The target is an enamine/imine deaminase from the Terrabacteria group.

Target sequence: MTIIKTLKAPKAIGPYSQGILVKDTLYVSGQLPVELETGVKIDDVYAATLKSLAYILEIVKAAGMVKENICKCTVYLKDLGDFATMNKAYSHFFGDHKPARAAFEVSKLPKDVVVEIDCIAVK

Starting minibinder: GSEESRERILARMAELAERFRRAEKEGDEEEWERAREELLKLAEEYGREFPDDTELEEALIKLFVLARSILRRIRRRRRSR

Here is the predicted structure of the unmutated complex.
Amino acid sequence: MTIIKTLKAPKAIGPYSQGILVKDTLYVSGQLPVELETGVKIDDVYAATLKSLAYILEIVKAAGMVKENICKCTVYLKDLGDFATMNKAYSHFFGDHKPARAAFEVSKLPKDVVVEIDCIAVK
Amino acid sequence: GSEESRERILARMAELAERFRRAEKEGDEEEWERAREELLKLAEEYGREFPDDTELEEALIKLFVLARSILRRIRRRRRSR
Repeated sequence: MTIIKTLKAPKAIGPYSQGILVKDTLYVSGQLPVELETGVKIDDVYAATLKSLAYILEIVKAAGMVKENICKCTVYLKDLGDFATMNKAYSHFFGDHKPARAAFEVSKLPKDVVVEIDCIAVK
Repeated sequence: GSEESRERILARMAELAERFRRAEKEGDEEEWERAREELLKLAEEYGREFPDDTELEEALIKLFVLARSILRRIRRRRRSR
């Protein structure tokens, strides 16, 4: 099992890794939509969704994979009323690629962010 | 071809940034909303043409962040009146 790290996504500040590669399967920790340099959260749902997915992709690339290797995403929303806007950004990011997905509202997210996204990628 | 399309998208982003700043100066939330709808259309167009252009993606994110901060300032000033 291989720990995957990159400086192009937020550091893991706690008892977790950005990504864990087990054979050909990569498990990517939930990515918060925060600015890399300042840690300031992005409150716009469209931009926040793109940012979380961009960080996921950096971790995926650090494992030697590409966007099309992402097979499952889980989307955690602060407010399910933001689903349509999240979905537009998600569609923008993936284009013709359509990972398996769950999306739902949670009672609270770290740093009170509007969205968090994790994924599984397979080579 | 695609370099012309990329330059067109960048020019539209610059125009939108000016629209957001003008909306802030005038306290015009309706103009802010119109500019945001155009930004969403631009984002959809960009996603289809340049799905792997990380510099353009980052520029787009920054523009959404700018727009959000402007809306907060418009709304704060309106509540102060």

Nothing here is measured at the bench: every structure and every change in binding is a computer prediction.

## Round 1: G47A and P51R

Is the G47A/P51R variant an improvement over the starting binder? Yes, a large predicted improvement, and it becomes the incumbent, the design to beat.

In binder helix 2, A47 rests against the target's H92, which glycine only grazed. R51 trades proline's backbone hydrogen bond with target K67 for a bond to the backbone of H92, and lies along H92, F93 and G95. Fuller coverage of this patch probably helps, though neither replacement can claim sole credit.

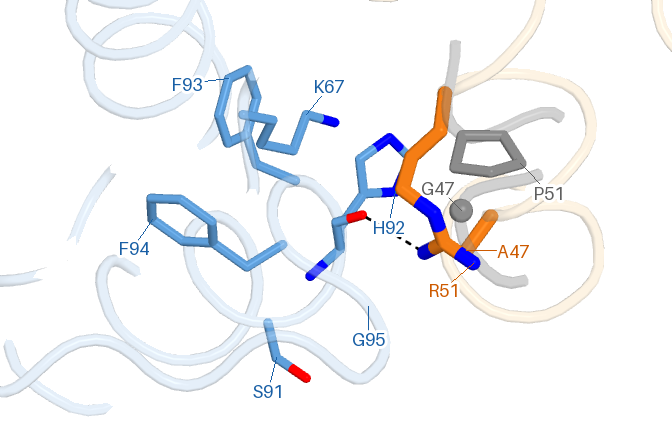
P51R and G47A near target K67, H92, F93 and G95, with old side chains gray, new ones orange and target residues blue. Throughout, dashed lines are the polar contacts of just the one model drawn; the description keeps to bonds found in a majority of the models.

## Round 2: A47L, R51M, I61Y and R68Y

Do A47L, R51M, I61Y and R68Y make a stronger binder? No, it is predicted to be far weaker.

No reliable binding pose emerges. Bulkier side chains may not fit where A47 meets target H92, or where I61, in binder helix 3, meets target L50 and K51, but the four effects cannot be separated.

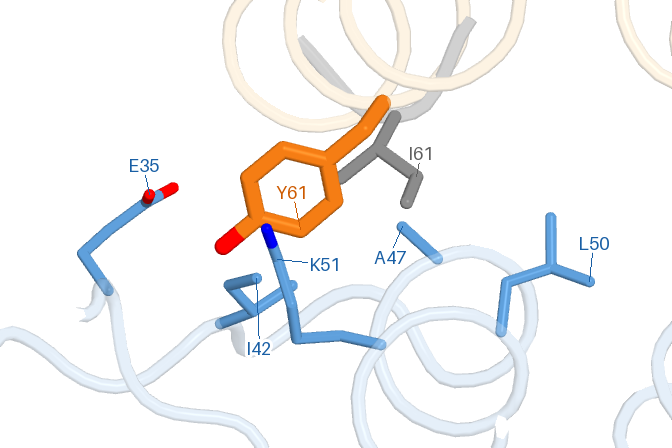
I61Y, overlaid on the incumbent's pose, near target A47, L50 and K51.

## Round 3: F64L and R68K

If we make F64L and R68K, do we lose affinity? No, predicted affinity is kept, but a tie leaves the incumbent in place.

Leucine preserves phenylalanine's nonpolar contacts with target Y46 and A47 while losing target D44. Lysine settles against that aspartate, which arginine only brushed, perhaps compensating.

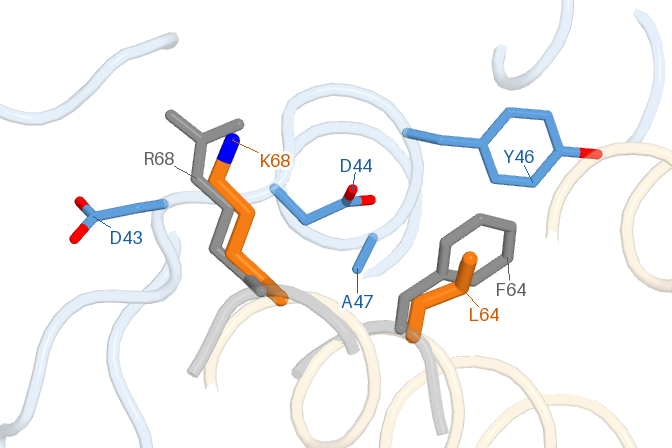
F64L and R68K beside target D43, D44, Y46 and A47.

## Round 4: L40M and F64S

What happens to binding with L40M and F64S? It likely drops sharply, and no trustworthy complex is predicted.

The binder's L40 and F64 both lean on the target's Y46. Methionine is still greasy, so small, polar serine is the likelier problem.

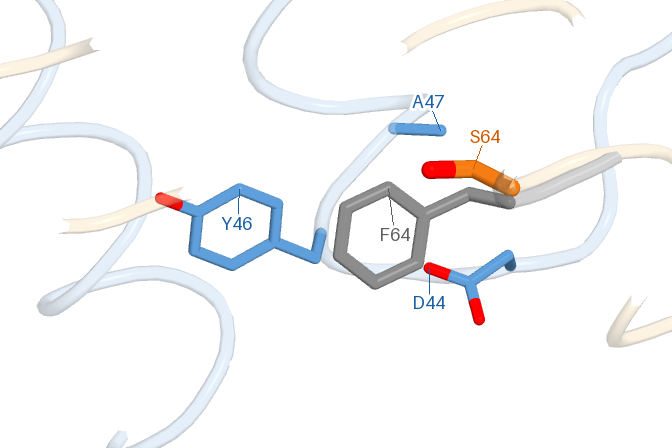
F64S, placed on the incumbent's pose, by target D44, Y46 and A47.

## Round 5: L40R, F50H, I61L and F64D

Good or bad for binding: L40R, F50H, I61L and F64D? Very bad, by prediction, with no dependable pose.

Charges replace two hydrophobic neighbors of target Y46, and the new aspartate could repel target D44. Packing against target H92 and L50 may also suffer from F50H and I61L, respectively.

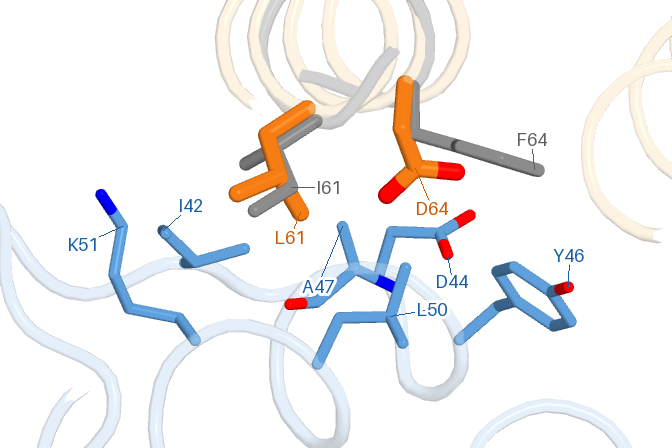
I61L and F64D, overlaid on the incumbent's pose, near target D44, Y46, L50 and K51.

## Round 6: R68K and S69R

Does the R68K/S69R variant improve on the incumbent? No, it is computed to be on par, and is set aside.

K68 sits more closely against the target's acidic D43 and D44 than arginine does, to no evident benefit. Position 69 makes no lasting contact either way.

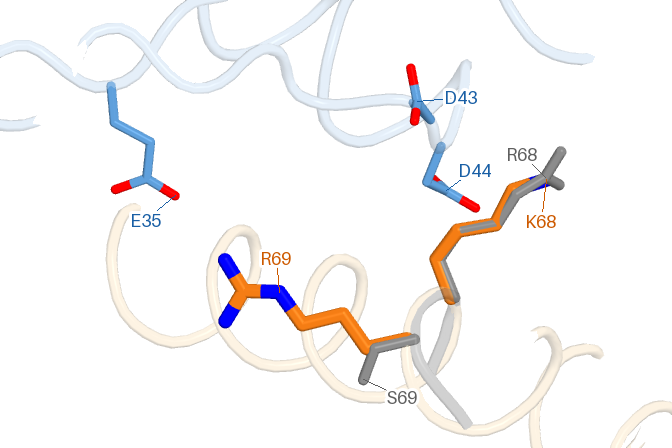
R68K and S69R with target E35, D43 and D44.

## Round 7: E44D and K62Q

Is the E44D/K62Q variant a stronger binder? Yes, it is predicted to be stronger, and becomes the incumbent.

The binder's E44 hardly engaged the target, whereas the shorter aspartate forms a salt bridge with target K88 and a hydrogen bond with H92. Q62 hydrogen-bonds to target E35, where lysine had no regular partner. These polar links plausibly outweigh some contacts lost at target Y46 and H92.

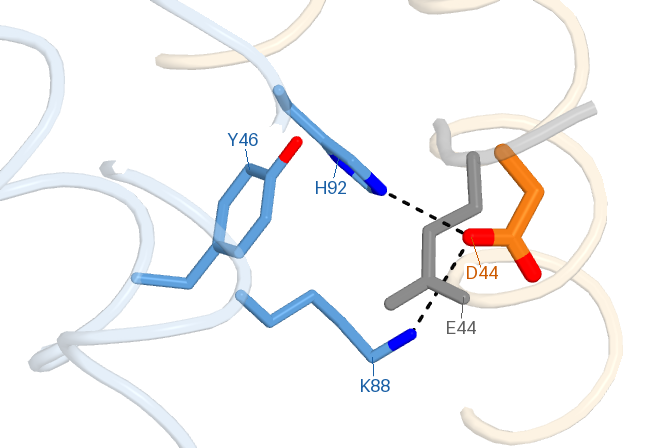
E44D among target Y46, K88 and H92.

## Round 8: D44S and Q62M

If we make D44S and Q62M, do we lose affinity? Yes, predicted affinity falls steeply, and the binder cannot be placed with confidence.

Serine lacks the charge to pair with target K88, and methionine cannot donate a hydrogen bond to target E35. Either loss could matter.

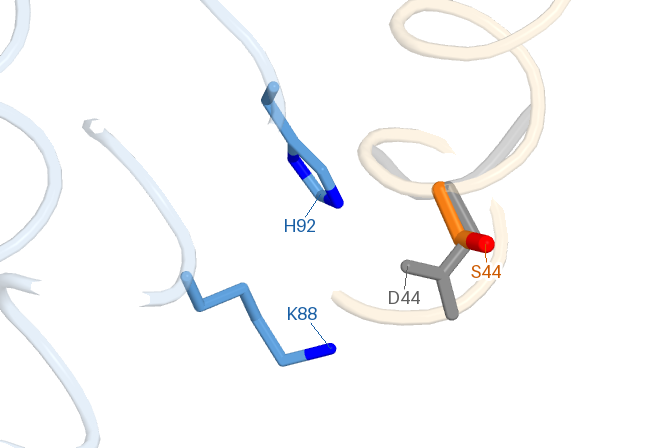
D44S, set on the incumbent's pose, beside target K88 and H92.

## Round 9: A43V, D52E, V65E and R72K

What happens to binding with A43V, D52E, V65E and R72K? It is expected to go down.

E65 gains hydrogen bonds to the target's backbone but brings negative charge near target D43, a possible penalty. E52 loses the salt bridge to target K67, and K72 finds no partner. Binder position 43 shifts from target Y46 to H92, while the binder's D44 loses both its polar links.

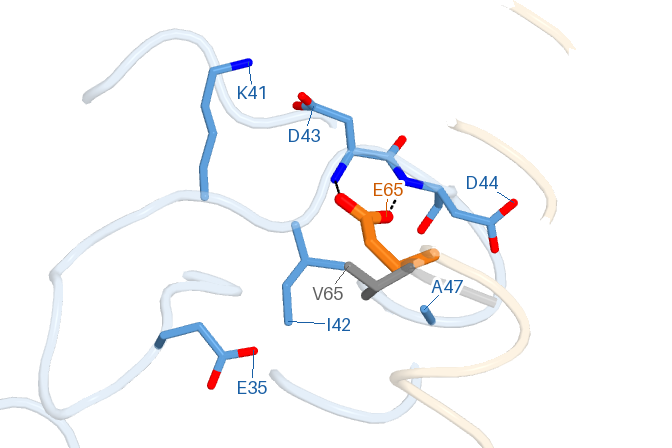
V65E near target I42, D43 and D44.

## Round 10: L39A, E57I, L66H and R68K

Are L39A, E57I, L66H and R68K good or bad for binding? Good, according to the prediction, and all four enter the incumbent.

The contacts do not explain why. Positions 39 and 66 have no stable target contact before or after, I57 merely skims target L50, and K68 keeps target D44 while losing D43. Elsewhere, binder L40 returns to target Y46, but the salt bridge to target K88 disappears.

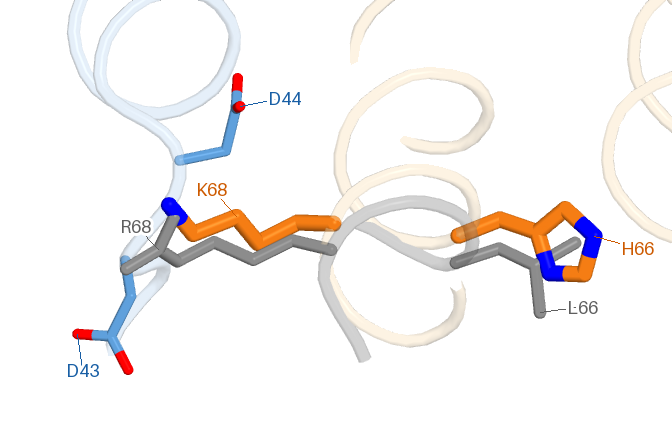
R68K and L66H with target D43 and D44.

## Round 11: R51Q and I61Y

Is the R51Q/I61Y variant an improvement? No, it is modelled as a big step backward.

In the incumbent, R51 now forms a salt bridge with target E68 and a backbone hydrogen bond with K67. Neutral glutamine keeps neither. Tyrosine leaves target L50 and reaches E35, I42 and A47, perhaps too large for isoleucine's spot.

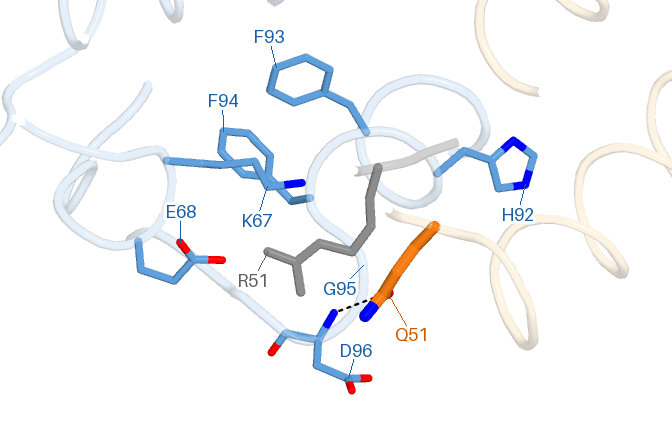
R51Q near target K67, E68 and H92.

## Round 12: L60V and F64L

Do L60V and F64L give a stronger binder? No, a weaker one is predicted.

The shorter valine scarcely reaches target Y46 and L50, which L60 covers. L64 still meets that tyrosine and was tolerated in round 3, so suspicion falls mainly on lost hydrophobic packing at position 60.

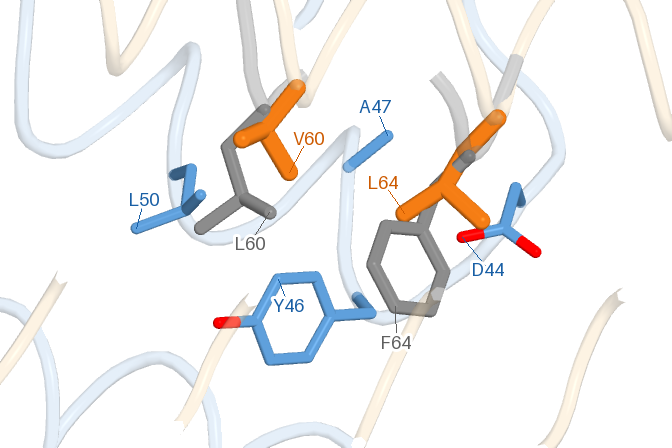
F64L and L60V beside target Y46, A47 and L50.

## Round 13: L40F and D44S

Do L40F and D44S cost us affinity? No, computed affinity holds, though neither is carried forward.

F40 stays on target Y46 and adds contact with K88, while serine preserves aspartate's hydrogen bond to target H92. That hints that Q62M was the trouble in round 8, although that earlier incumbent also had a K88 salt bridge to lose.

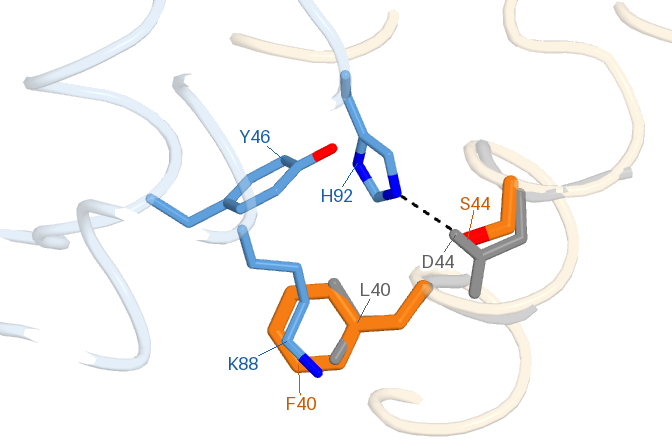
L40F and D44S among target Y46, K88 and H92.

## Round 14: R36W and Q62D

What happens to binding with R36W and Q62D? It is predicted to fall a long way.

Aspartate swaps glutamine's hydrogen bond to target E35 for a pair of neighboring negative charges. Position 36 is only marginally in contact either way, so repulsion at 62 seems the better explanation.

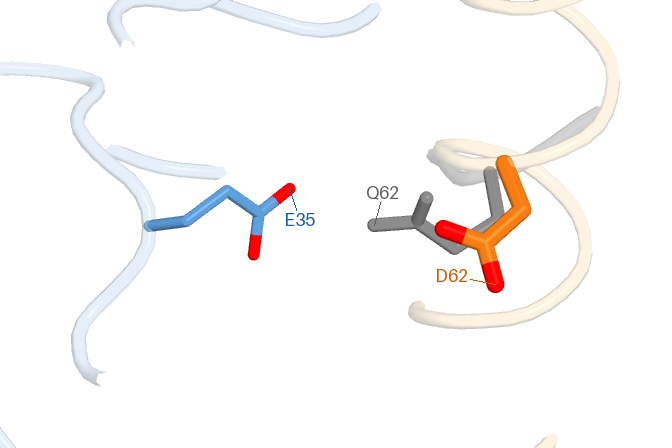
Q62D next to target E35.

## Round 15: R51P, F64P, K68R and R72N

Good or bad for binding: R51P, F64P, K68R and R72N? Very bad in the prediction, which finds no convincing pose.

Proline at 64 removes a ring from beside target Y46 and probably disrupts binder helix 3. Replacing R51 and R72 also removes the charges that pair with target E68 and D43.

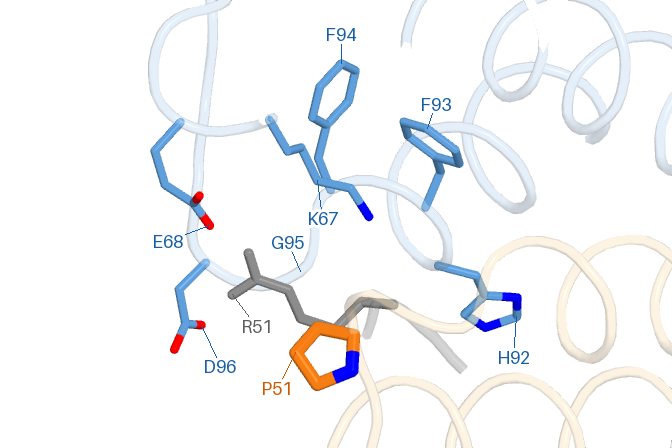
R51P, overlaid on the incumbent's pose, near target K67, E68 and H92.

## Round 16: R51N and F64L

Does the R51N/F64L variant beat the incumbent? No, it is a large predicted setback.

Asparagine hydrogen-bonds to target K67 but cannot replace the salt bridge to E68. Since L64 still contacts target Y46, losing arginine's reach and charge looks the greater cost.

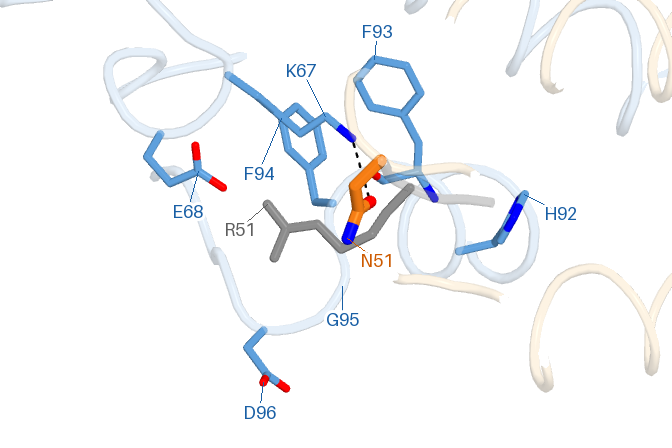
R51N beside target K67, E68 and G95.

## Round 17: D44L and R51K

Is the D44L/R51K variant a stronger binder? No, it is expected to be weaker, so the incumbent stays.

Lysine retains arginine's links to target K67 and E68, while leucine touches target H92 but cannot hydrogen-bond to it. That missing bond may explain the decline, though lysine could contribute.

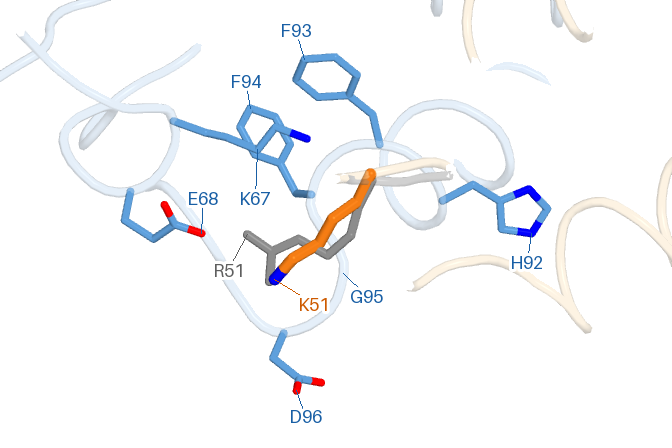
R51K near target K67, E68 and H92.

## What this target wants

The best design is the round 10 incumbent, carrying L39A, E44D, G47A, P51R, E57I, K62Q, L66H and R68K. It is predicted to bind far better than the start, with a confidently modelled interface.

Final sequence: GSEESRERILARMAELAERFRRAEKEGDEEEWERAREEALKLADEYAREFRDDTELIEALIQLFVHAKSILRRIRRRRRSR

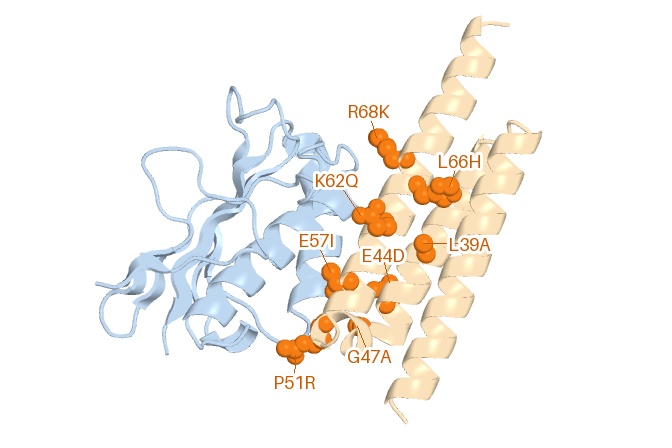
The final complex, with the target pale blue, the binder pale orange and changed side chains as orange spheres.

The predictions favor a hydrophobic center, with binder L40, L60, I61, F64 and V65 covering target I42, Y46 and L50. Phenylalanine at 40 and leucine at 64 each appear in a variant that ties, suggesting some latitude among sizable nonpolar residues.

Around that center, they favor a long, positive side chain at binder position 51 for target E68, a short hydrogen-bonding one at 44 for target H92, and glutamine at 62 for target E35. Binder E58 pairs with target K51, while binder K68 and R72 face the acidic target loop at D43 and D44.

They disfavor shrinking binder residue 60, tyrosine at 61, polar residues or proline at 64, neutral residues at 51, and acids at 62 or 65. Because every round combines replacements, each of these preferences remains an inference.